# Mutations at the interface of a minibinder with Death-on-curing protein

The target is the bacterial Death-on-curing protein.

Target sequence: MQLLYFDVNHAVREHDFIIDKSGGRHGYKDLGLVESVLEHMTNDLYYPEIEDKAAFLCYSIIKNHSFTDGNKRSAIVLTSYFLEINGLGHCVSHFIREIENYAVYVAANFINQEVLHDIITSIIYEDDYTEELKIEIASALSNQLPMILDSEEEEQDDAF

Starting binder sequence: MSEPKTLFEIYEDLIEEVAERLEEEEEEEESEEVEELKEFYDRLKERASLLLDLIFGDGDKDDN

Computed backbone of the complex, before any changes:
Amino acid sequence: MQLLYFDVNHAVREHDFIIDKSGGRHGYKDLGLVESVLEHMTNDLYYPEIEDKAAFLCYSIIKNHSFTDGNKRSAIVLTSYFLEINGLGHCVSHFIREIENYAVYVAANFINQEVLHDIITSIIYEDDYTEELKIEIASALSNQLPMILDSEEEEQDDAF
Amino acid sequence: MSEPKTLFEIYEDLIEEVAERLEEEEEEEESEEVEELKEFYDRLKERASLLLDLIFGDGDKDDN
């Protein structure tokens, strides 16, 4: 089945809606980056399945900083829209719940595109994460756990 | 041409349309189709609610 896509005008509309509702700073640092992501994700050679495209879209909007503000929220909303228009609206609630937490880790470079892809794949096709994915997430986060928990849990790091 | 609808606006429109259909079905006996429509309605409301929480949660600097 051929997938449906959207253009930069829609992406801007979604971003502006987010900022209008929540506050924050309007503005775009480089809309050419958004347009490039939306064009590139259509390439079935690099992104053969919908989960490949969704992961690339979500990851790229978070990392490229094309908007002055709201990049994580825009990434989540735009990816949710992509899922919805392609018949995967039933996944959107689960996607939002899960990705909100992982988007922070993507922005902080704890989670790369491959891990994000595996998370999104699990959301679309599986009820539970596989054991391999759970290990992959835990491994990606373990190097930063002391920094995340250092305020109250410094004493519990003595296992090092 | 008109501006594209945001995902939230799309959900609002769908919720309103489904709500109208459910009101029409109240005059008839409940059926499998009505039950499916109620479930769809509930899922749409959940999507819209989560989306709204996402949008407001990041932009508000209210005390935490």
């Amino acid at each position: 089945m051929q997938l449906l896509y959207f253009d930069v005008n829609h992406a801007v509309r979604e971003h502006d809606f987010i900022i209008d509702k929540s506050g924050g700073r309007h503005g775009y640092k480089d809309l050419g980056l958004v347009e490039s992501v939306l064009e590139h994700m259509t390439n079935d050679l690099y992104y053969p399945e919908i989960e490949d495209k969704a992961a690339f879209l979500c990851y790229s909007i978070i990392k490229n900083h094309s908007f002055t503000d709201g990049n994580k929220r825009s990434a989540i909303v735009l990816t949710s829209y992509f899922l919805e228009i392609n018949g995967l609206g039933h996944c959107v609630s689960h996607f939002i719940r899960e990705i909100e937490n992982y988007a922070v880790y993507v922005a902080a470079n704890f989670i790369n595109q491959e891990v994000l892809h595996d998370i999104i794949t699990s959301i679309i096709y599986e009820d539970d994460y596989t054991e391999e994915l759970k290990i992959e997430i835990a491994s990606a986060l373990s190097n930063q756990l002391p920094m995340i928990l250092d305020s109250e849990e410094e004493e519990q790091d003595d296992a090092f | 041409m008109s501006e594209p609808k945001t995902l939230f606006e799309i959900y609002e429109d769908l919720i309103e349309e489904v709500a109208e259909r459910l009101e029409e079905e109240e005059e008839e006996e409940e059926s499998e189709e009505v039950e499916e429509l109620k479930e769809f309605y509930d899922r749409l409301k959940e999507r819209a609610s989560l989306l709204l929480d996402l949008i407001f949660g990041d932009g508000d600097k209210d005390d935490n």

All structures and binding effects described here are computed predictions, not measurements.

## The target-facing side of helix 2

Step 1 introduces L51D into the starting binder, replacing a helix 2 leucine that rests against target V77 and I96. The mutation is predicted to be highly unfavorable to binding relative to the parent sequence, meaning the best design so far. No reliable bound arrangement emerges, probably because burying a carboxylate against nonpolar side chains is costly. L51 is retained.

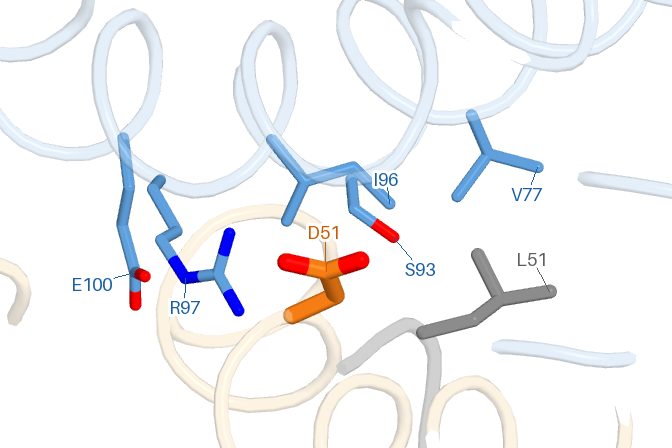
L51D overlaid on the parent pose, with the old side chain in gray, the new one in orange, and target V77, S93, I96, R97 and E100 in blue. Here and below, any dashes link polar atoms that lie close in one sampled model; some don't hold up in repeat predictions, and the text doesn't count them.

Step 2, R43F, replaces an arginine lying against target H90. Carrying it, the binder is expected to attach less firmly. The phenylalanine only grazes target S93, and binder L51 loses contact with target V77. The rigid ring may be unable to follow the flexible arginine's path to H90, and R43 stays.

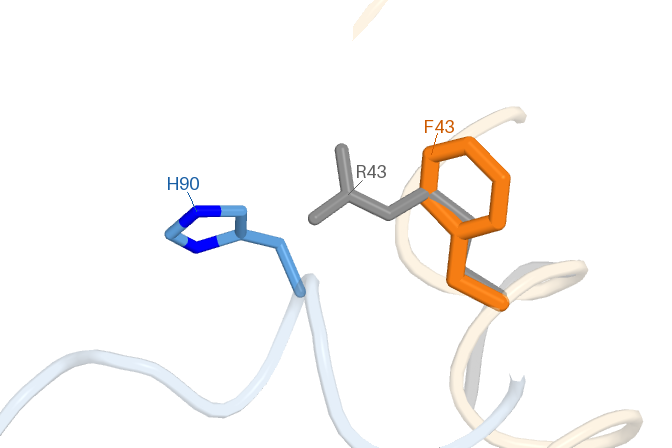
R43F beside target H90.

Step 3, R47M, removes an arginine that forms a salt bridge with target E84, touches target G89 and hydrogen-bonds to its backbone. The variant is predicted to bind less strongly than the parent sequence. Methionine merely brushes target G89, V92 and S93, and binder L51 again leaves target V77. The likely cost is giving up polar contacts with nothing in return. The mutation is dropped.

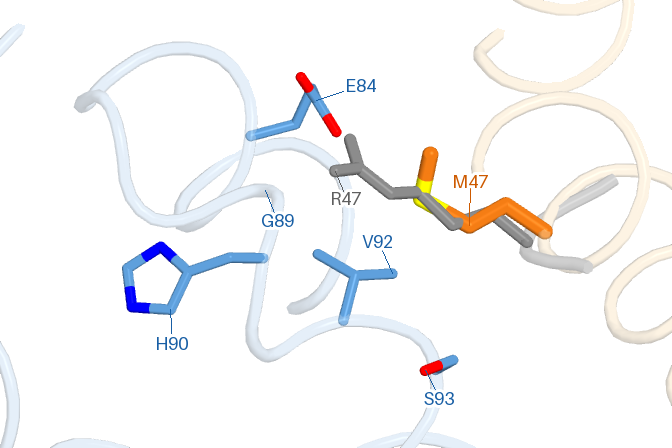
R47M with target E84, G89, H90, V92 and S93.

## The terminal loops and the two helices

Step 4, L7Q, alters a helix 1 leucine that nestles against target S80, Y81 and E84 while its backbone hydrogen-bonds to target E14. In the model, L7Q appears detrimental to binding. Glutamine keeps most of these contacts and adds hydrogen bonds to target S80, but no longer leans on E84, and binder L51 parts from target V77. The new bonds probably fail to repay the burial of a polar amide, and L7 is kept.

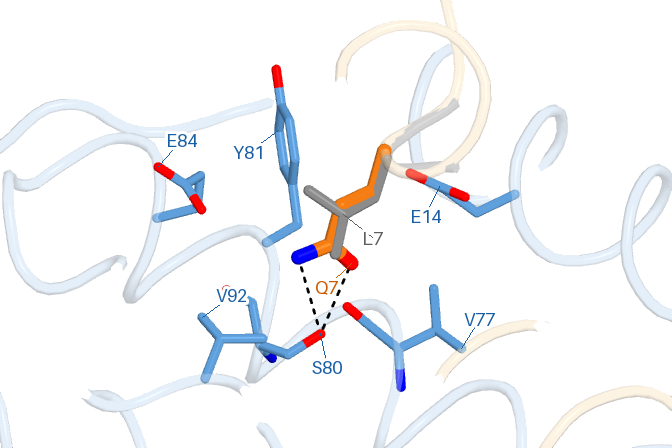
L7Q with target E14, V77, S80, Y81, E84 and V92.

Step 5, D60G, changes a C-terminal loop residue with no persistent target contact. Placed in the parent sequence, it seems inconsequential for predicted binding. Glycine also finds no lasting partner, while binder D63 gains hydrogen bonds to the backbone of target G70 and K72. Such contacts may be worth little in a flexible tail. The parent sequence is unchanged.

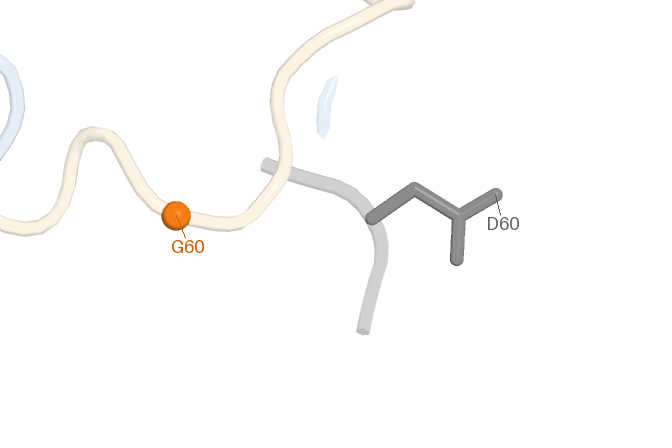
D60G, with the parent binder overlaid on the new pose.

Step 6, L50M, replaces a helix 2 leucine seated against target S93, I96 and R97. With it, the binder is expected to attach about as firmly as before. Methionine meets the same residues, binder R47 gains a backbone hydrogen bond to target S93, and binder L54 reaches target I96. The two similarly sized nonpolar side chains seem interchangeable here, and L50M is not adopted.

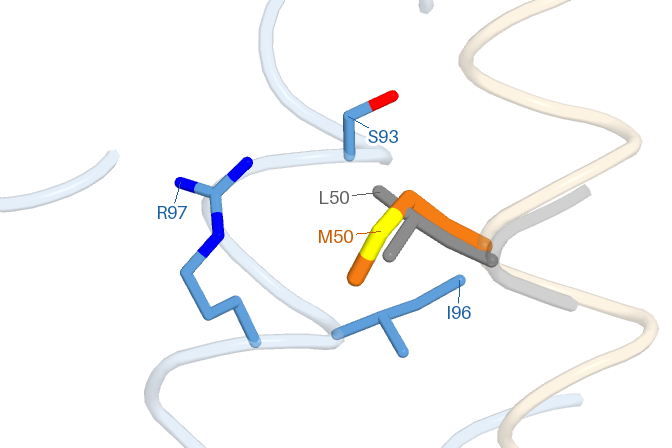
L50M with target S93, I96 and R97.

Step 7, K5L, changes an N-terminal loop lysine that only skims target H10 and E14. The variant is computed to bind about as strongly as the parent sequence. Leucine makes the same glancing contacts, suggesting that this side chain is too peripheral to matter much. K5 remains.

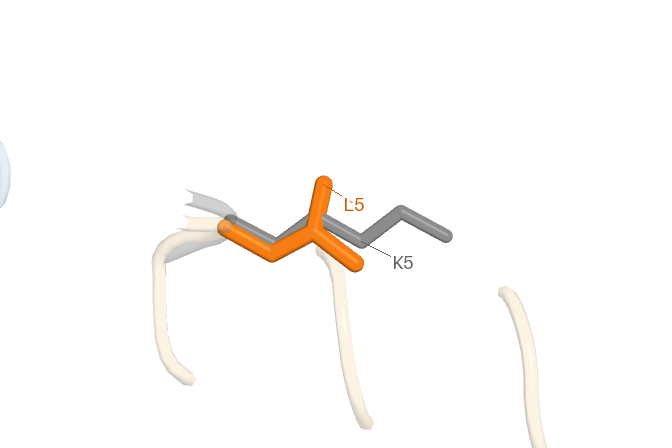
K5L in the binder's N-terminal loop.

## The C-terminal turns of helix 2

Step 8, L51F, puts an aromatic ring in place of the leucine contacting target V77 and I96. It appears detrimental to modelled binding. Phenylalanine keeps V77 but trades I96 for target F17, which loses its contact with binder T6. Together with L51D, this suggests that the site needs leucine's shape as well as its hydrophobicity. L51 is again retained.

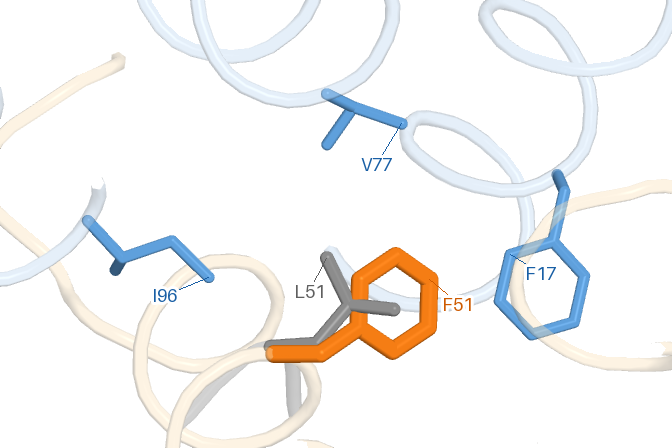
L51F with target F17, V77 and I96.

Step 9, L50A, shortens the side chain facing target S93, I96 and R97. In the parent sequence, this mutation is predicted to favor binding. Alanine still touches all three residues, binder L54 reaches target I96, and target R97 switches its salt bridge from binder E46 to binder D53. A methyl group may let the helix settle closer and leave R97 room to reorient. L50A is carried forward.

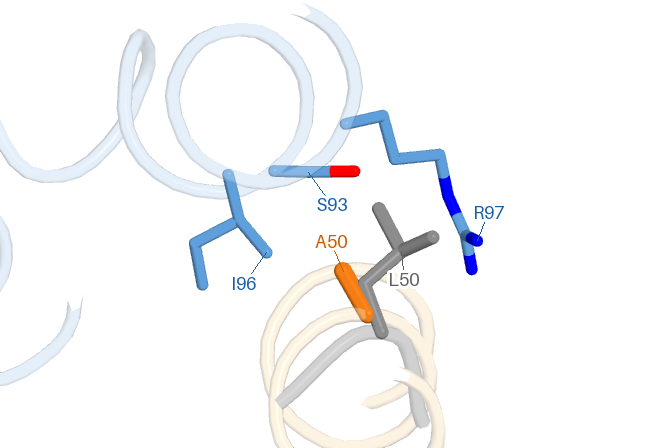
L50A with target S93, I96 and R97.

Step 10, A50Y, exchanges that alanine, still against target S93, I96 and R97, for tyrosine. The resulting binder is expected to hold the target less firmly. Tyrosine keeps these neighbors and hydrogen-bonds to R97, and binder R47 gains a backbone bond to S93, but binder D53 loses its salt bridge to R97. The bulky ring plausibly disturbs the arrangement that alanine permits. A50 stays.

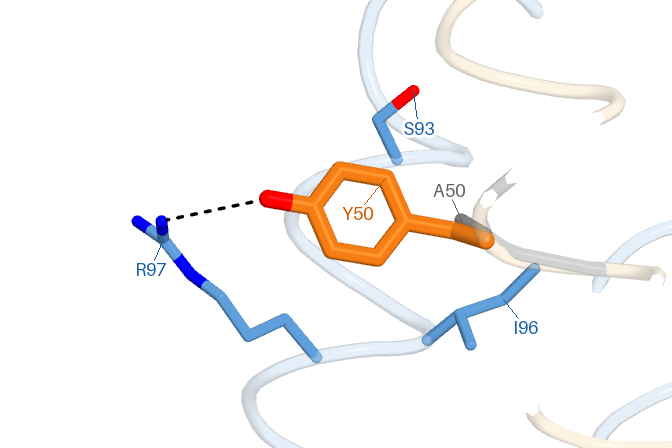
A50Y with target S93, I96 and R97.

Step 11, F56Q, replaces a phenylalanine lying along target K21. The variant's predicted binding is about equal to that of the parent sequence. Glutamine scarcely reaches K21, and binder D62 approaches the similarly charged target D69. The ring's contact therefore seems to contribute little, though F56 is kept.

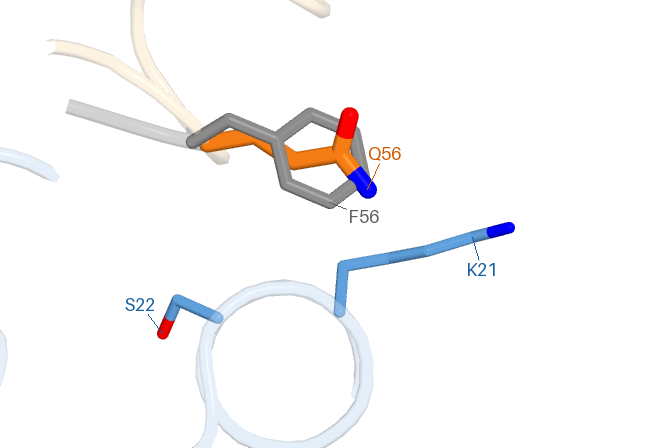
F56Q with target K21 and S22.

## Binder residues around target E84

Step 12, Y11N, replaces a helix 1 tyrosine that both presses against and hydrogen-bonds to target E84. Y11N appears severely detrimental to predicted binding. The variant cannot be placed on the target with confidence. Asparagine is probably too short to reproduce the ring's packing and the hydroxyl's reach, and it is not adopted.

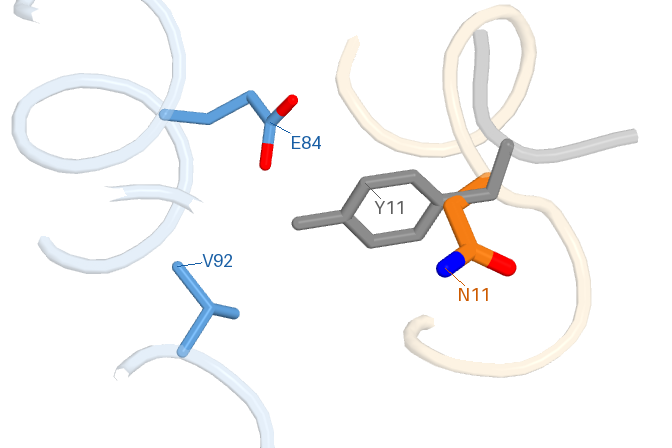
Y11N with target E84 and V92.

Step 13, R47N, changes the arginine that pairs with target E84 and bonds to the backbone of target G89. Introduced into the parent sequence, it is computed to be favorable to binding. Asparagine gives up the salt bridge but hydrogen-bonds to the backbones of target G89 and S93 and sits against target V92. Binder R43 also regains contact with target H90. Set beside R47M, this suggests that bonding to the target backbone matters more here than positive charge. R47N joins L50A in the parent sequence.

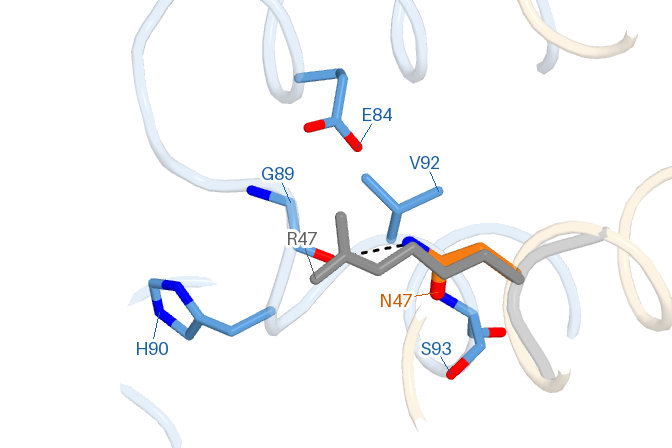
R47N with target E84, G89, H90, V92 and S93.

## The N-terminal segment and helix 2

Step 14 combines K5R, F8M and L54E. Binder K5 skims target H10 and E14, binder F8 rests on target F17, and binder L54 lies among target R73, I76, I96 and E100. Carrying all three mutations, the binder is expected to attach far less firmly. No dependable complex is obtained. L54E is a plausible cause, since it places a negative charge beside two isoleucines and a glutamate, but its effect cannot be separated from the others. None is kept.

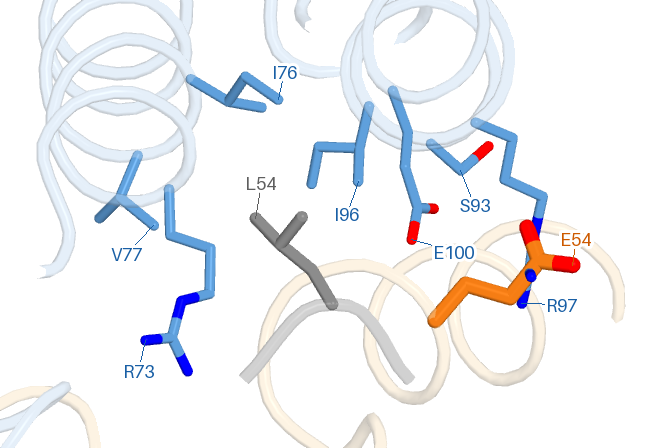
L54E overlaid on the parent pose, with target R73, I76, V77, S93, I96, R97 and E100.

Step 15, Y11T, substitutes threonine for the tyrosine that contacts and hydrogen-bonds to target E84. The variant is predicted to bind much less strongly than the parent sequence. As with asparagine, no trustworthy binding mode is found. A hydroxyl on a short side chain apparently cannot stand in for tyrosine's length and aromatic surface, and Y11 remains.

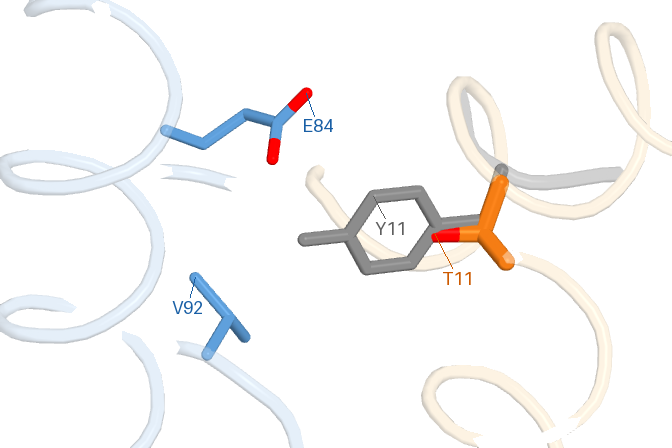
Y11T with target E84 and V92.

Step 16 combines T6I, E39Q and L52I. Binder T6 sits against target R13, E14 and F17, whereas E39 and L52 on helix 2 have no stable target contacts. Together, the mutations appear beneficial to modelled binding. Binder I6 keeps the same three neighbors, Q39 and I52 remain without steady partners, and binder I10 recovers its contact with target Y81. Isoleucine may cover target F17 better than threonine does, but the other two mutations could act through the binder's fold, so none can be credited alone. All three are carried forward.

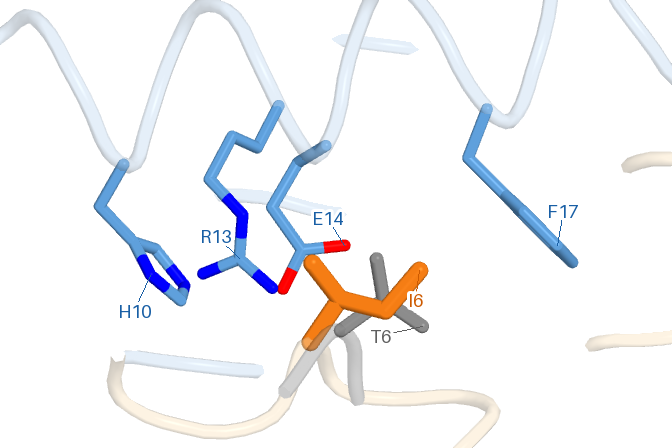
T6I with target H10, R13, E14 and F17.

## The whole interface

The best design carries T6I, E39Q, R47N, L50A and L52I. It is predicted to bind far better than the starting binder, and its interface is modelled with confidence.

Final binder sequence: MSEPKILFEIYEDLIEEVAERLEEEEEEEESEEVEELKQFYDRLKENASALIDLIFGDGDKDDN

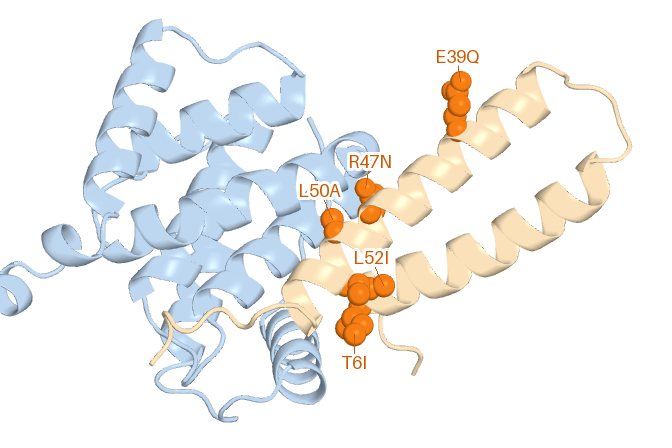
The final complex, with the target in pale blue, the binder in pale orange, and side chains that differ from the start as orange spheres.

The predictions favor a binder that engages this target with both helices. On helix 1, they favor leucine at position 7, against target S80, Y81 and E84, and tyrosine at position 11, reaching target E84. On helix 2, they favor a short hydrogen-bonding amide at position 47, facing the backbone of target G89 and S93, a small side chain at position 50, and leucine at position 51 beside target I96. Nonpolar residues at binder positions 6, 8 and 54 also belong to the favored interface, although they are tested only in combinations. Salt bridges to target R13, K72 and R97 accompany these contacts, while the mutations tried singly at binder positions 5, 56 and 60 make little difference.

The predictions disfavor a negative charge at binder position 51, a polar amide at 7, short side chains at 11, aromatic rings at 43, 50 or 51, and the loss of hydrogen bonding at 47. Extra hydrogen bonds do not appear to help when they come at the expense of fit.